Scientist: A tryptophan sits among the helices of our target, a DNA-binding helix-turn-helix protein from Hungatella, and the starting minibinder lies against it.

The target is: MNIGERIRGLREKQEMTQTELAEKIGSTKQTVYKYENGVVTNIPYDKLILLAKALGTTPSSLMGWDKIEEAINEEFTRLDNLTKQYILLFELNGYKIDVGDEQVKITDKQKTACTVTKKDFMSMIQYCYIDIENNMNKLLRSYETTS

The starting binder is: MSEEKPEAAFEEFKKDGNQMGLFMLKVYLQTGDIEEAIEEGRKDAKKSGMPDEKIEETIERFRKLFE

In silico complex, binder last:
């Protein structure tokens, strides 16, 4: 479903005429017709905001970006969960990890403490992920040649 | 306004794990305002301790994706 079809669908759901929508966005019936039927595909963003407001929705919903917004939220959740799992693994291996706002304090098995930047800590976690994938791929590839 | 630019931006910042880029994209999708997205992203990245050079590099990448 394209943006024009979403505009028309929302307008019709509210039993609003094209003339009424045009009045709400400071435009003409002809312009609304062109938006709805794909004659004008590059809608100015200021008009998109007015359309969303008039139709009781968001610019994101009109543009069809809801799936991308959901994917962004899912990626943040995945990254947060991944970080928590690595910290758990380090703690199970005898480290103590204290995550601050800008720094991470790491205490090893000998109770020696080191403070690193959060950036360096997160970079190290990314390398751990790469190593896990490489080792799994190495294992799986060894069975491709024997199968 | 192109419907596919946010998808391309998502894939770019997801590819290298750039959380600041993804955050700015999220604010942009909700507000439609590139400058607001950049300002919110700058505040968030400074709280997370991101170096100023990386912050400005990420902002430049974000601007280019929407030009």
């Amino acid at each position: 479903m394209n943006i024009g079809e979403r505009i028309r669908g929302l307008r019709e759901k509210q039993e609003m005429t094209q003339t009424e929508l045009a009045e709400k966005i400071g435009s003409t019936k002809q312009t609304v017709y062109k938006y709805e039927n794909g004659v004008v595909t590059n809608i100015p963003y200021d008009k998109l905001i007015l359309l969303a407001k008039a139709l009781g929705t968001t610019p994101s919903s009109l543009m069809g970006w809801d799936k991308i917004e959901e994917a962004i939220n899912e990626e943040f959740t995945r990254l947060d969960n991944l970080t928590k799992q690595y910290i758990l693994l380090f703690e199970l291996n005898g480290y103590k990890i204290d995550v601050g706002d800008e720094q991470v304090k790491i205490t090893d098995k000998q109770k020696t403490a080191c403070t690193v930047t959060k950036k360096d800590f997160m970079s190290m976690i990314q390398y751990c992920y790469i190593d896990i994938e490489n080792n799994m791929n190495k294992l799986l590839r060894s069975y491709e040649t024997t199968s | 306004m192109s419907e596919e630019k946010p998808e391309a931006a998502f894939e770019e910042f997801k590819k290298d794990g750039n959380q600041m880029g993804l955050f700015m994209l999220k604010v942009y999708l909700q507000t439609g305002d590139i400058e607001e997205a950049i300002e919110e992203g700058r505040k968030d990245a400074k709280k997370s301790g991101m170096p100023d050079e990386k912050i400005e590099e990420t902002i430049e990448r974000f601007r280019k994706l929407f030009e």

Colleague: That is the target's Trp65, near Ile68, Ile72 and Phe76, a stretch covered by the binder's first two helices. Every structure and outcome here is a computational prediction, with no assay behind it. Each variant is compared with its parent, the best design so far. Replacements are always in the binder, and the residues they contact are the target's.

Scientist: True or false: G32W with M50Q makes a weaker binder.

Colleague: False, it is predicted to be stronger, and becomes the parent. Loop residue Gly32 only grazes Tyr45, whereas tryptophan nestles among Tyr45, Leu48, Pro59, Met63 and Trp65 and hydrogen-bonds to Ser60. Filling that hydrophobic patch probably helps, though the binder's Gln50 also gains contact with Lys119.

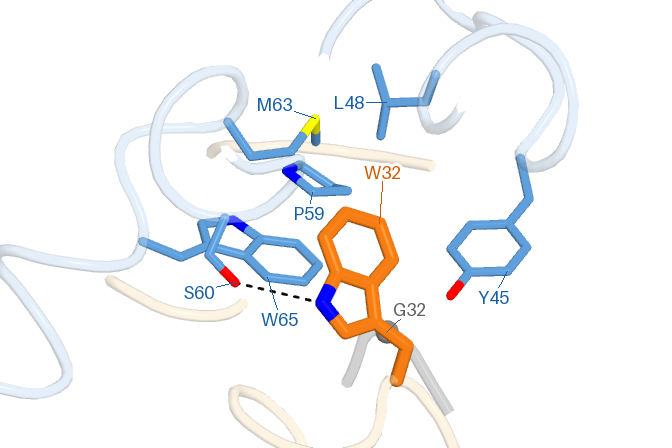
G32W, old side chain gray and new orange, with the target's Tyr45, Met63 and Trp65 in blue. Dashes in these pictures mark polar contacts in a single prediction; some don't hold up in repeat predictions, and the text doesn't count them.

Scientist: How would K26F with K47S change engagement?

Colleague: It weakens predicted engagement, so the parent stays. In helix 2, Phe26 keeps lysine's contact with Ile72 but cannot make its hydrogen bond to Asn73, a plausible cost. Position 47 is peripheral either way.

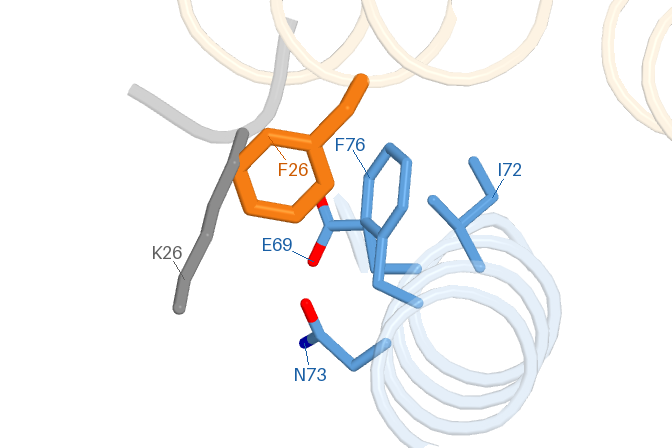
K26F beside the target's Ile72 and Asn73.

Scientist: Does the M1I, L29I variant gain or lose affinity?

Colleague: Neither; predicted affinity is about conserved, and the parent stays. Ile29 meets Trp65, Ile68 and Glu69 as leucine does, adding a backbone hydrogen bond to Ser60. Terminal Ile1 trades Met63 for Tyr45 and Asn42.

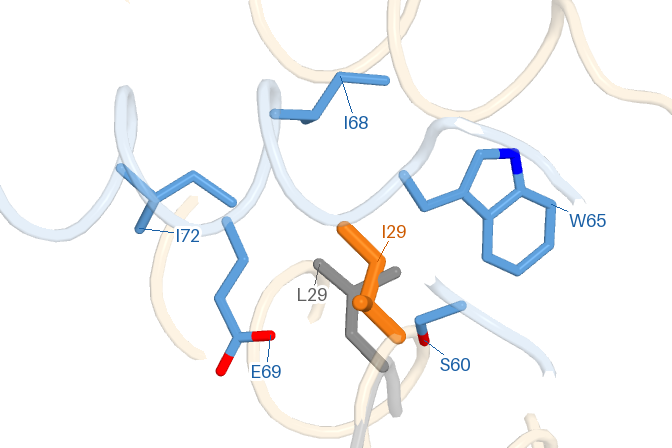
L29I near the target's Ser60, Trp65 and Ile68.

Scientist: Is binding diminished with P6F, Q30R and K47Y?

Colleague: No, predicted binding is enhanced, and this becomes the parent. The pose shifts. Phe6, in helix 1, offers Trp65 a larger, aromatic surface than proline does. Arg30 gives up glutamine's hydrogen bond to Glu69, and Tyr47 makes only glancing contacts. No one replacement can take the credit.

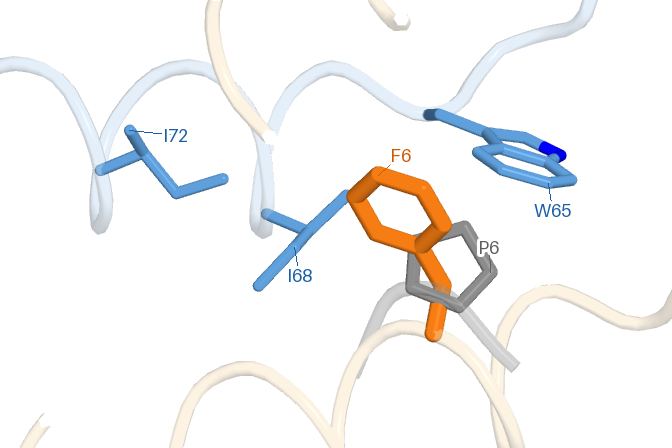
P6F by the target's Trp65 and Ile68, with the old binder overlaid on the new pose.

Scientist: True or false: F10L with Q19L weakens binding.

Colleague: False, modelled binding is stronger, and both carry forward. Leu10, in helix 1, keeps Ala71 and Ile72 while releasing Ile68 and Glu75. Leu19, in helix 2, adds Phe76 to glutamine's contact with Leu79, plausibly a better match for these nonpolar partners. The binder's Arg30 also settles against Glu69.

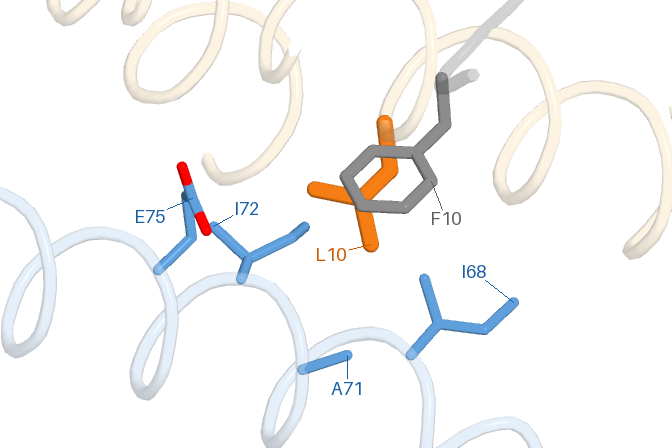
F10L beside the target's Ala71 and Ile72.

Scientist: What would N18Q, W32Y and K46Y do to engagement?

Colleague: They sharply weaken it in the prediction, leaving no reliable pose, so the parent stays. The binder's Asn18 and Lys46 are marginal contacts, so suspicion falls on position 32, where tyrosine may not fill tryptophan's space.

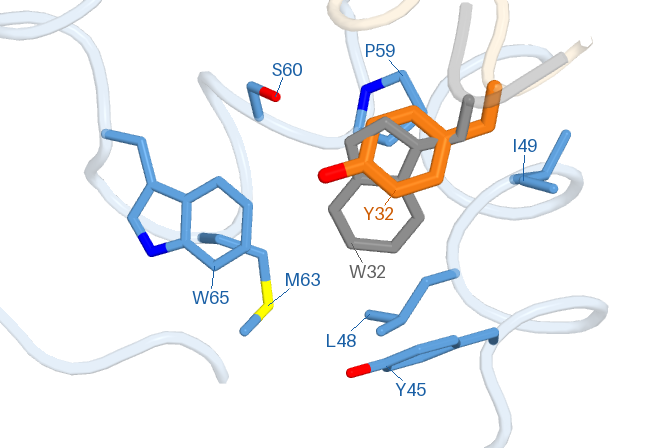
W32Y, placed on the parent's pose, among the target's Tyr45, Leu48 and Trp65.

Scientist: Is affinity gained or lost with D16N, R30E and W32G?

Colleague: Much predicted affinity is lost, and none is kept. The pose shifts, and Gly32 vacates the hydrophobic patch. Glu30 forfeits arginine's salt bridge to Glu69, bringing a like charge instead, while Asn16 loosens from Ile130. Each could contribute.

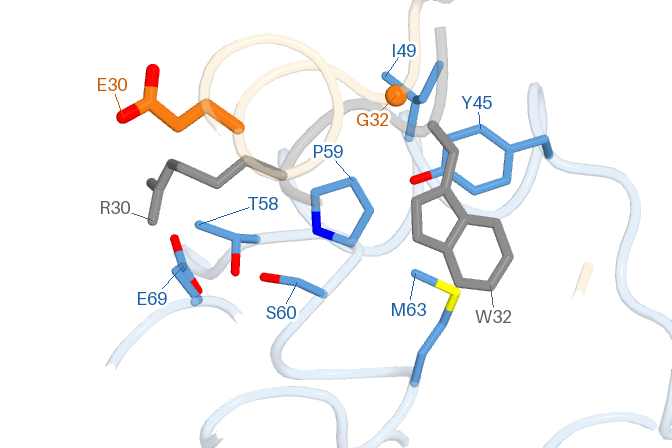
W32G and R30E with the target's Tyr45, Pro59 and Glu69.

Scientist: Is binding diminished by S2Y, L10V and K26F?

Colleague: Yes, greatly, as modelled; the parent stays. In a shifted pose, the shorter Val10 loses Ala71 and only brushes Ile72. Phe26 gains nonpolar neighbours but again lacks the Asn73 hydrogen bond. Tyr2, like serine, makes little contact.

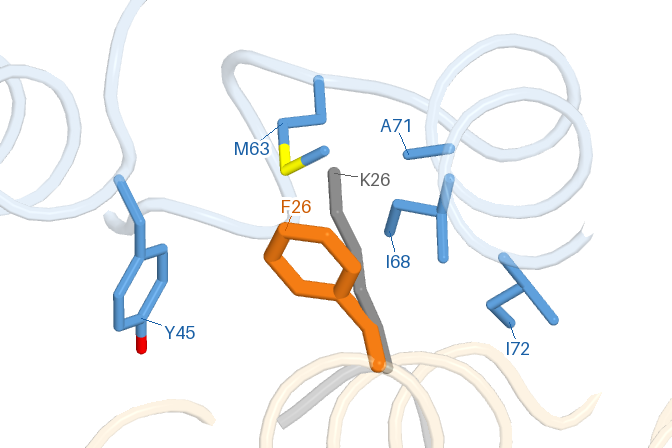
K26F near the target's Tyr45, Ala71 and Ile72, with the old binder overlaid on the new pose.

Scientist: True or false: E3F, L10S and T31W make a weaker binder.

Colleague: True, far weaker by prediction, with no trustworthy pose, so they are dropped. In the parent, Glu3 rests against Trp65 and Ile68, and Thr31 skims Ile49 and Pro59. Larger rings may crowd both spots, and serine is probably too small and polar for Leu10's place against Ile72.

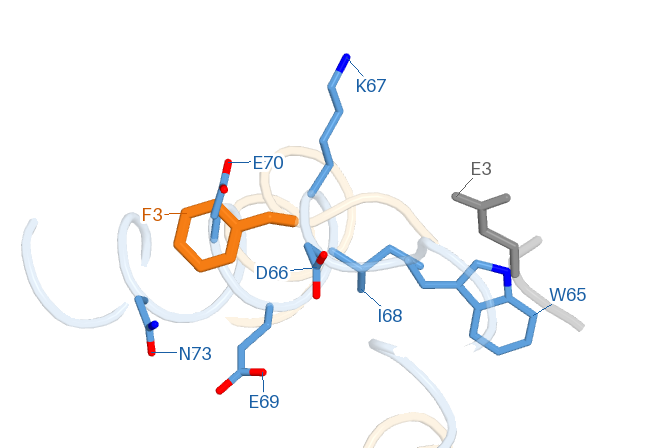
E3F, placed on the parent's pose, near the target's Trp65 and Ile68.

Scientist: How would L19I with P51Y change engagement?

Colleague: Predicted engagement is essentially unchanged, so the parent stays. Ile19 eases away from Phe76 and Leu79, while loop residue Tyr51 adds Ser123 to proline's contact with Tyr127. The effects may cancel, or both be small.

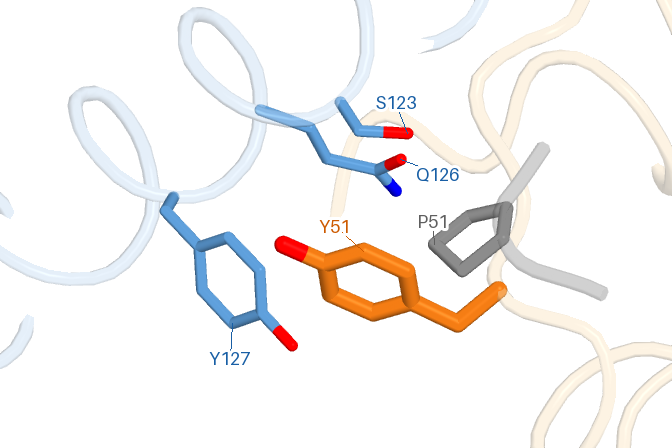
P51Y beside the target's Ser123 and Tyr127.

Scientist: Does the E3L, P51Q variant gain or lose affinity?

Colleague: It is predicted to lose heavily and is discarded. No dependable pose emerges to explain why. Both hydrophobic replacements of the binder's Glu3 accompany such a collapse, but here the proline facing Tyr127 also goes.

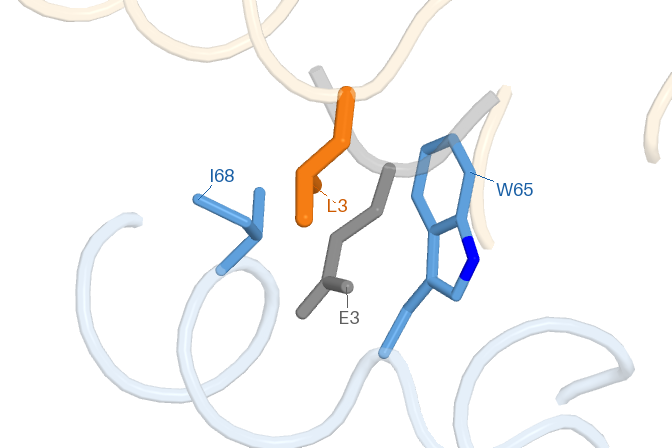
E3L with the target's Trp65 and Ile68.

Scientist: Is binding diminished with L10I and G49W?

Colleague: Yes, computed binding falls steeply, and the parent stays. Ile10 keeps Ile72 but loses Ala71, and the binder's Leu25 slips off Ile72. Trp49 reaches Met122, but its bulk may disturb a loop where glycine lies close to the target.

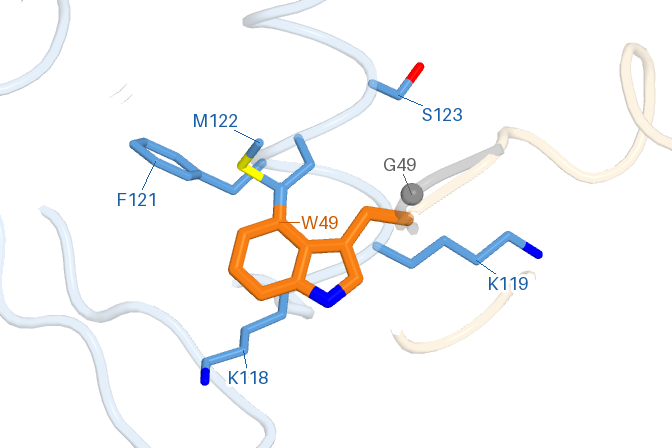
G49W near the target's Lys119 and Met122.

Scientist: True or false: K14D, L22E and L25W weaken binding.

Colleague: True, predicted binding is weaker, so none is kept. The binder takes a different pose, and all these positions lose their hold on Ile72, Glu75 or Phe76. New acids near Glu75 may be repelled, and tryptophan may be too large for Leu25's place.

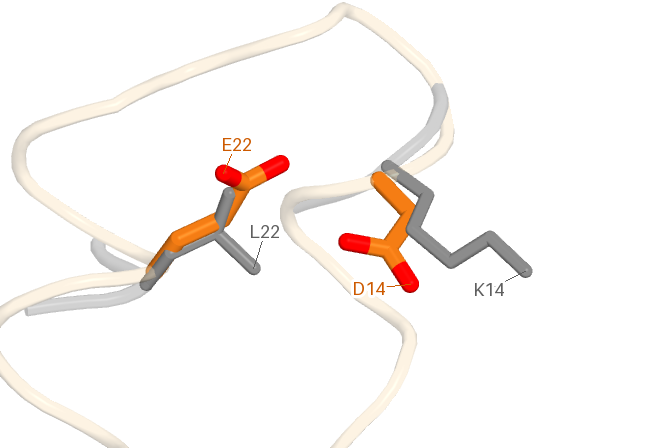
L22E and K14D, with the old binder overlaid on the new pose and no target residue close enough to draw.

Scientist: How would F23W with G49L affect engagement?

Colleague: They weaken modelled engagement; the parent stays. Trp23, in helix 2, gains firmer contact with Phe76, and Leu49 meets Asp120. But the binder's Arg30 loses packing against Glu69 and its Asp52 loses a salt bridge to Lys119, which may outweigh the gains.

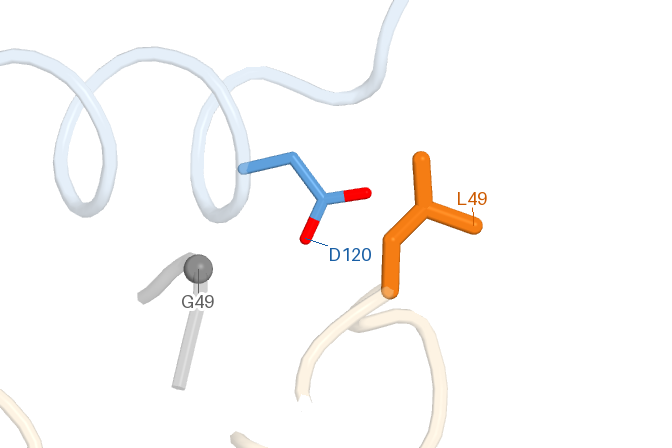
G49L by the target's Asp120, with the old binder overlaid on the new pose.

Scientist: Does K46Y with P51S gain or lose affinity?

Colleague: It loses predicted affinity and is set aside. Tyr46, in helix 3, lies closer against Lys119 than lysine does, but Ser51 lets go of Tyr127. The binder's hydrogen bonds to Asn73 and Gln126 also disappear, possibly adding to the cost.

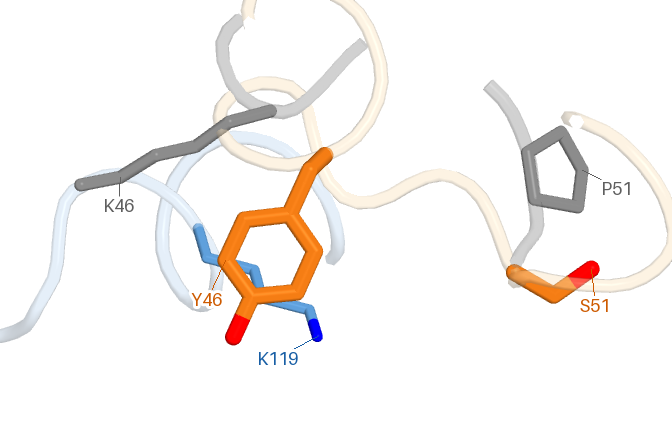
P51S and K46Y with the target's Lys119, the old binder overlaid on the new pose.

Scientist: Is binding diminished in the E7D, L19V variant?

Colleague: Yes, severely in the prediction, so the parent stays. Both side chains shorten: Asp7, in helix 1, draws back from Ile68, and Val19 from Phe76 and Leu79. Ile19 loosens similarly without a net loss, so that retreat alone may not explain it. Both new residues also favor helices less.

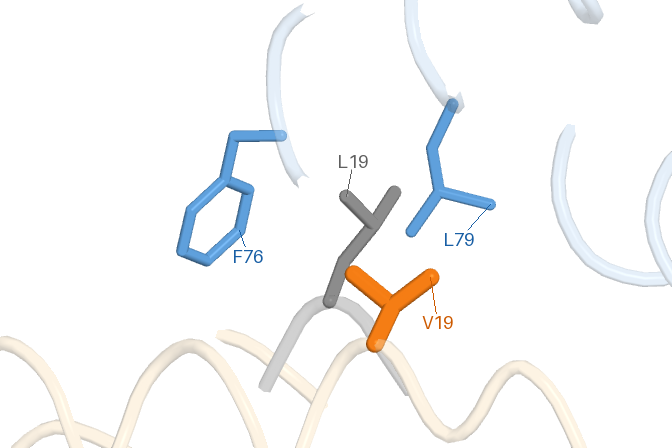
L19V facing the target's Phe76 and Leu79.

Scientist: True or false: E7Q with L29R makes a weaker binder.

Colleague: True, it is expected to be far weaker, has no convincing pose, and is dropped. Gln7 keeps glutamate's size beside Ile68. Arg29 seems the likelier cause, putting a long, charged chain where leucine fits between Ser60, Ile68 and Glu69.

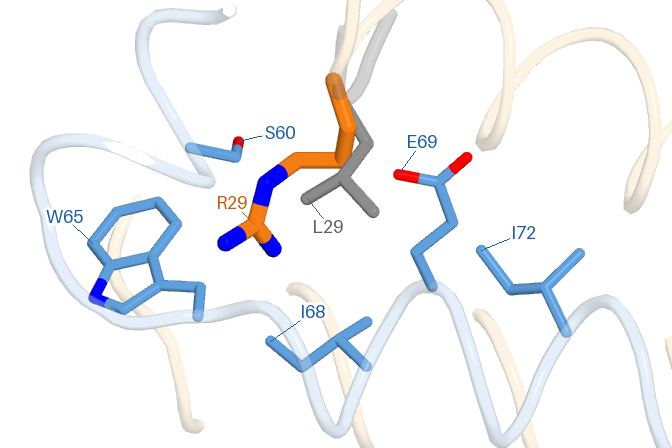
L29R, placed on the parent's pose, near the target's Ser60, Ile68 and Glu69.

Scientist: How would D16E with R30F change engagement?

Colleague: Predicted engagement drops sharply, with no credible pose, and the parent stays. Phenylalanine cannot form Arg30's salt bridge to Glu69, and Glu16 lengthens the side chain beside Ile130. Their shares cannot be separated.

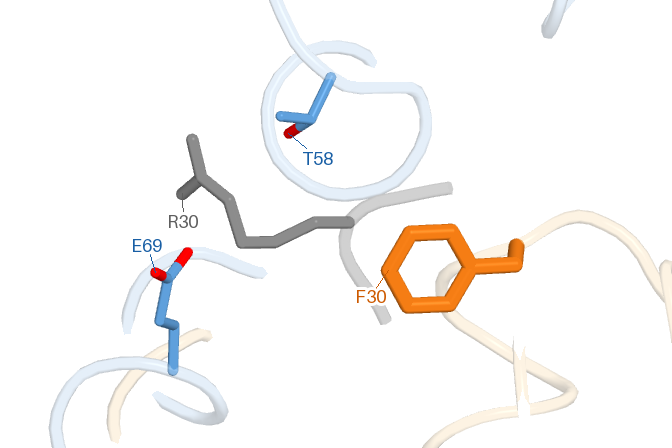
R30F, placed on the parent's pose, by the target's Thr58 and Glu69.

Scientist: Which design comes out best?

Colleague: The one carrying P6F, F10L, Q19L, Q30R, G32W, K47Y and M50Q. It is predicted to bind far better than the start, with a confidently modelled interface.

Its sequence is: MSEEKFEAALEEFKKDGNLMGLFMLKVYLRTWDIEEAIEEGRKDAKYSGQPDEKIEETIERFRKLFE

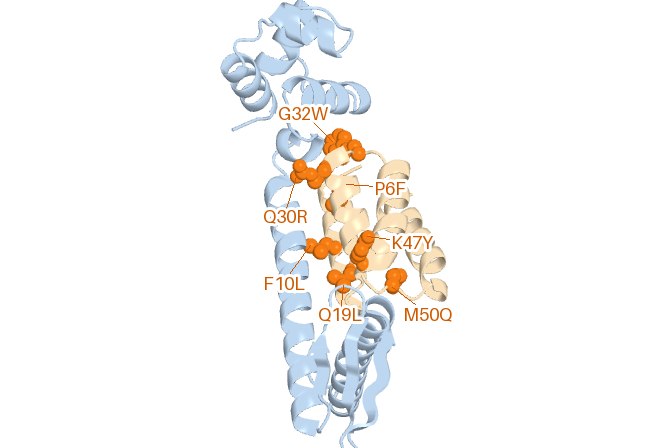
The final complex, target pale blue and binder pale orange, with side chains that differ from the start as orange spheres.

Scientist: So what does this target want from a binder?

Colleague: The predictions favor broad nonpolar coverage: the binder's Trp32 in the patch around the target's Tyr45 and Trp65, Phe6 against Trp65, and leucines at binder positions 10, 19, 22, 25 and 29 along the stretch from Ile68 to Leu79. They also favor polar partners, the binder's Lys26 for Asn73, Arg30 for Glu69 and Asp52 for Lys119, plus a ring at position 51 against Tyr127.

Since replacements come in groups, the cautions are inferences. In the binder, the predictions argue against shrinking Trp32, putting valine, isoleucine or serine at 10, adding bulk at Gly49, making Glu3 hydrophobic, and placing charges where leucines meet the target.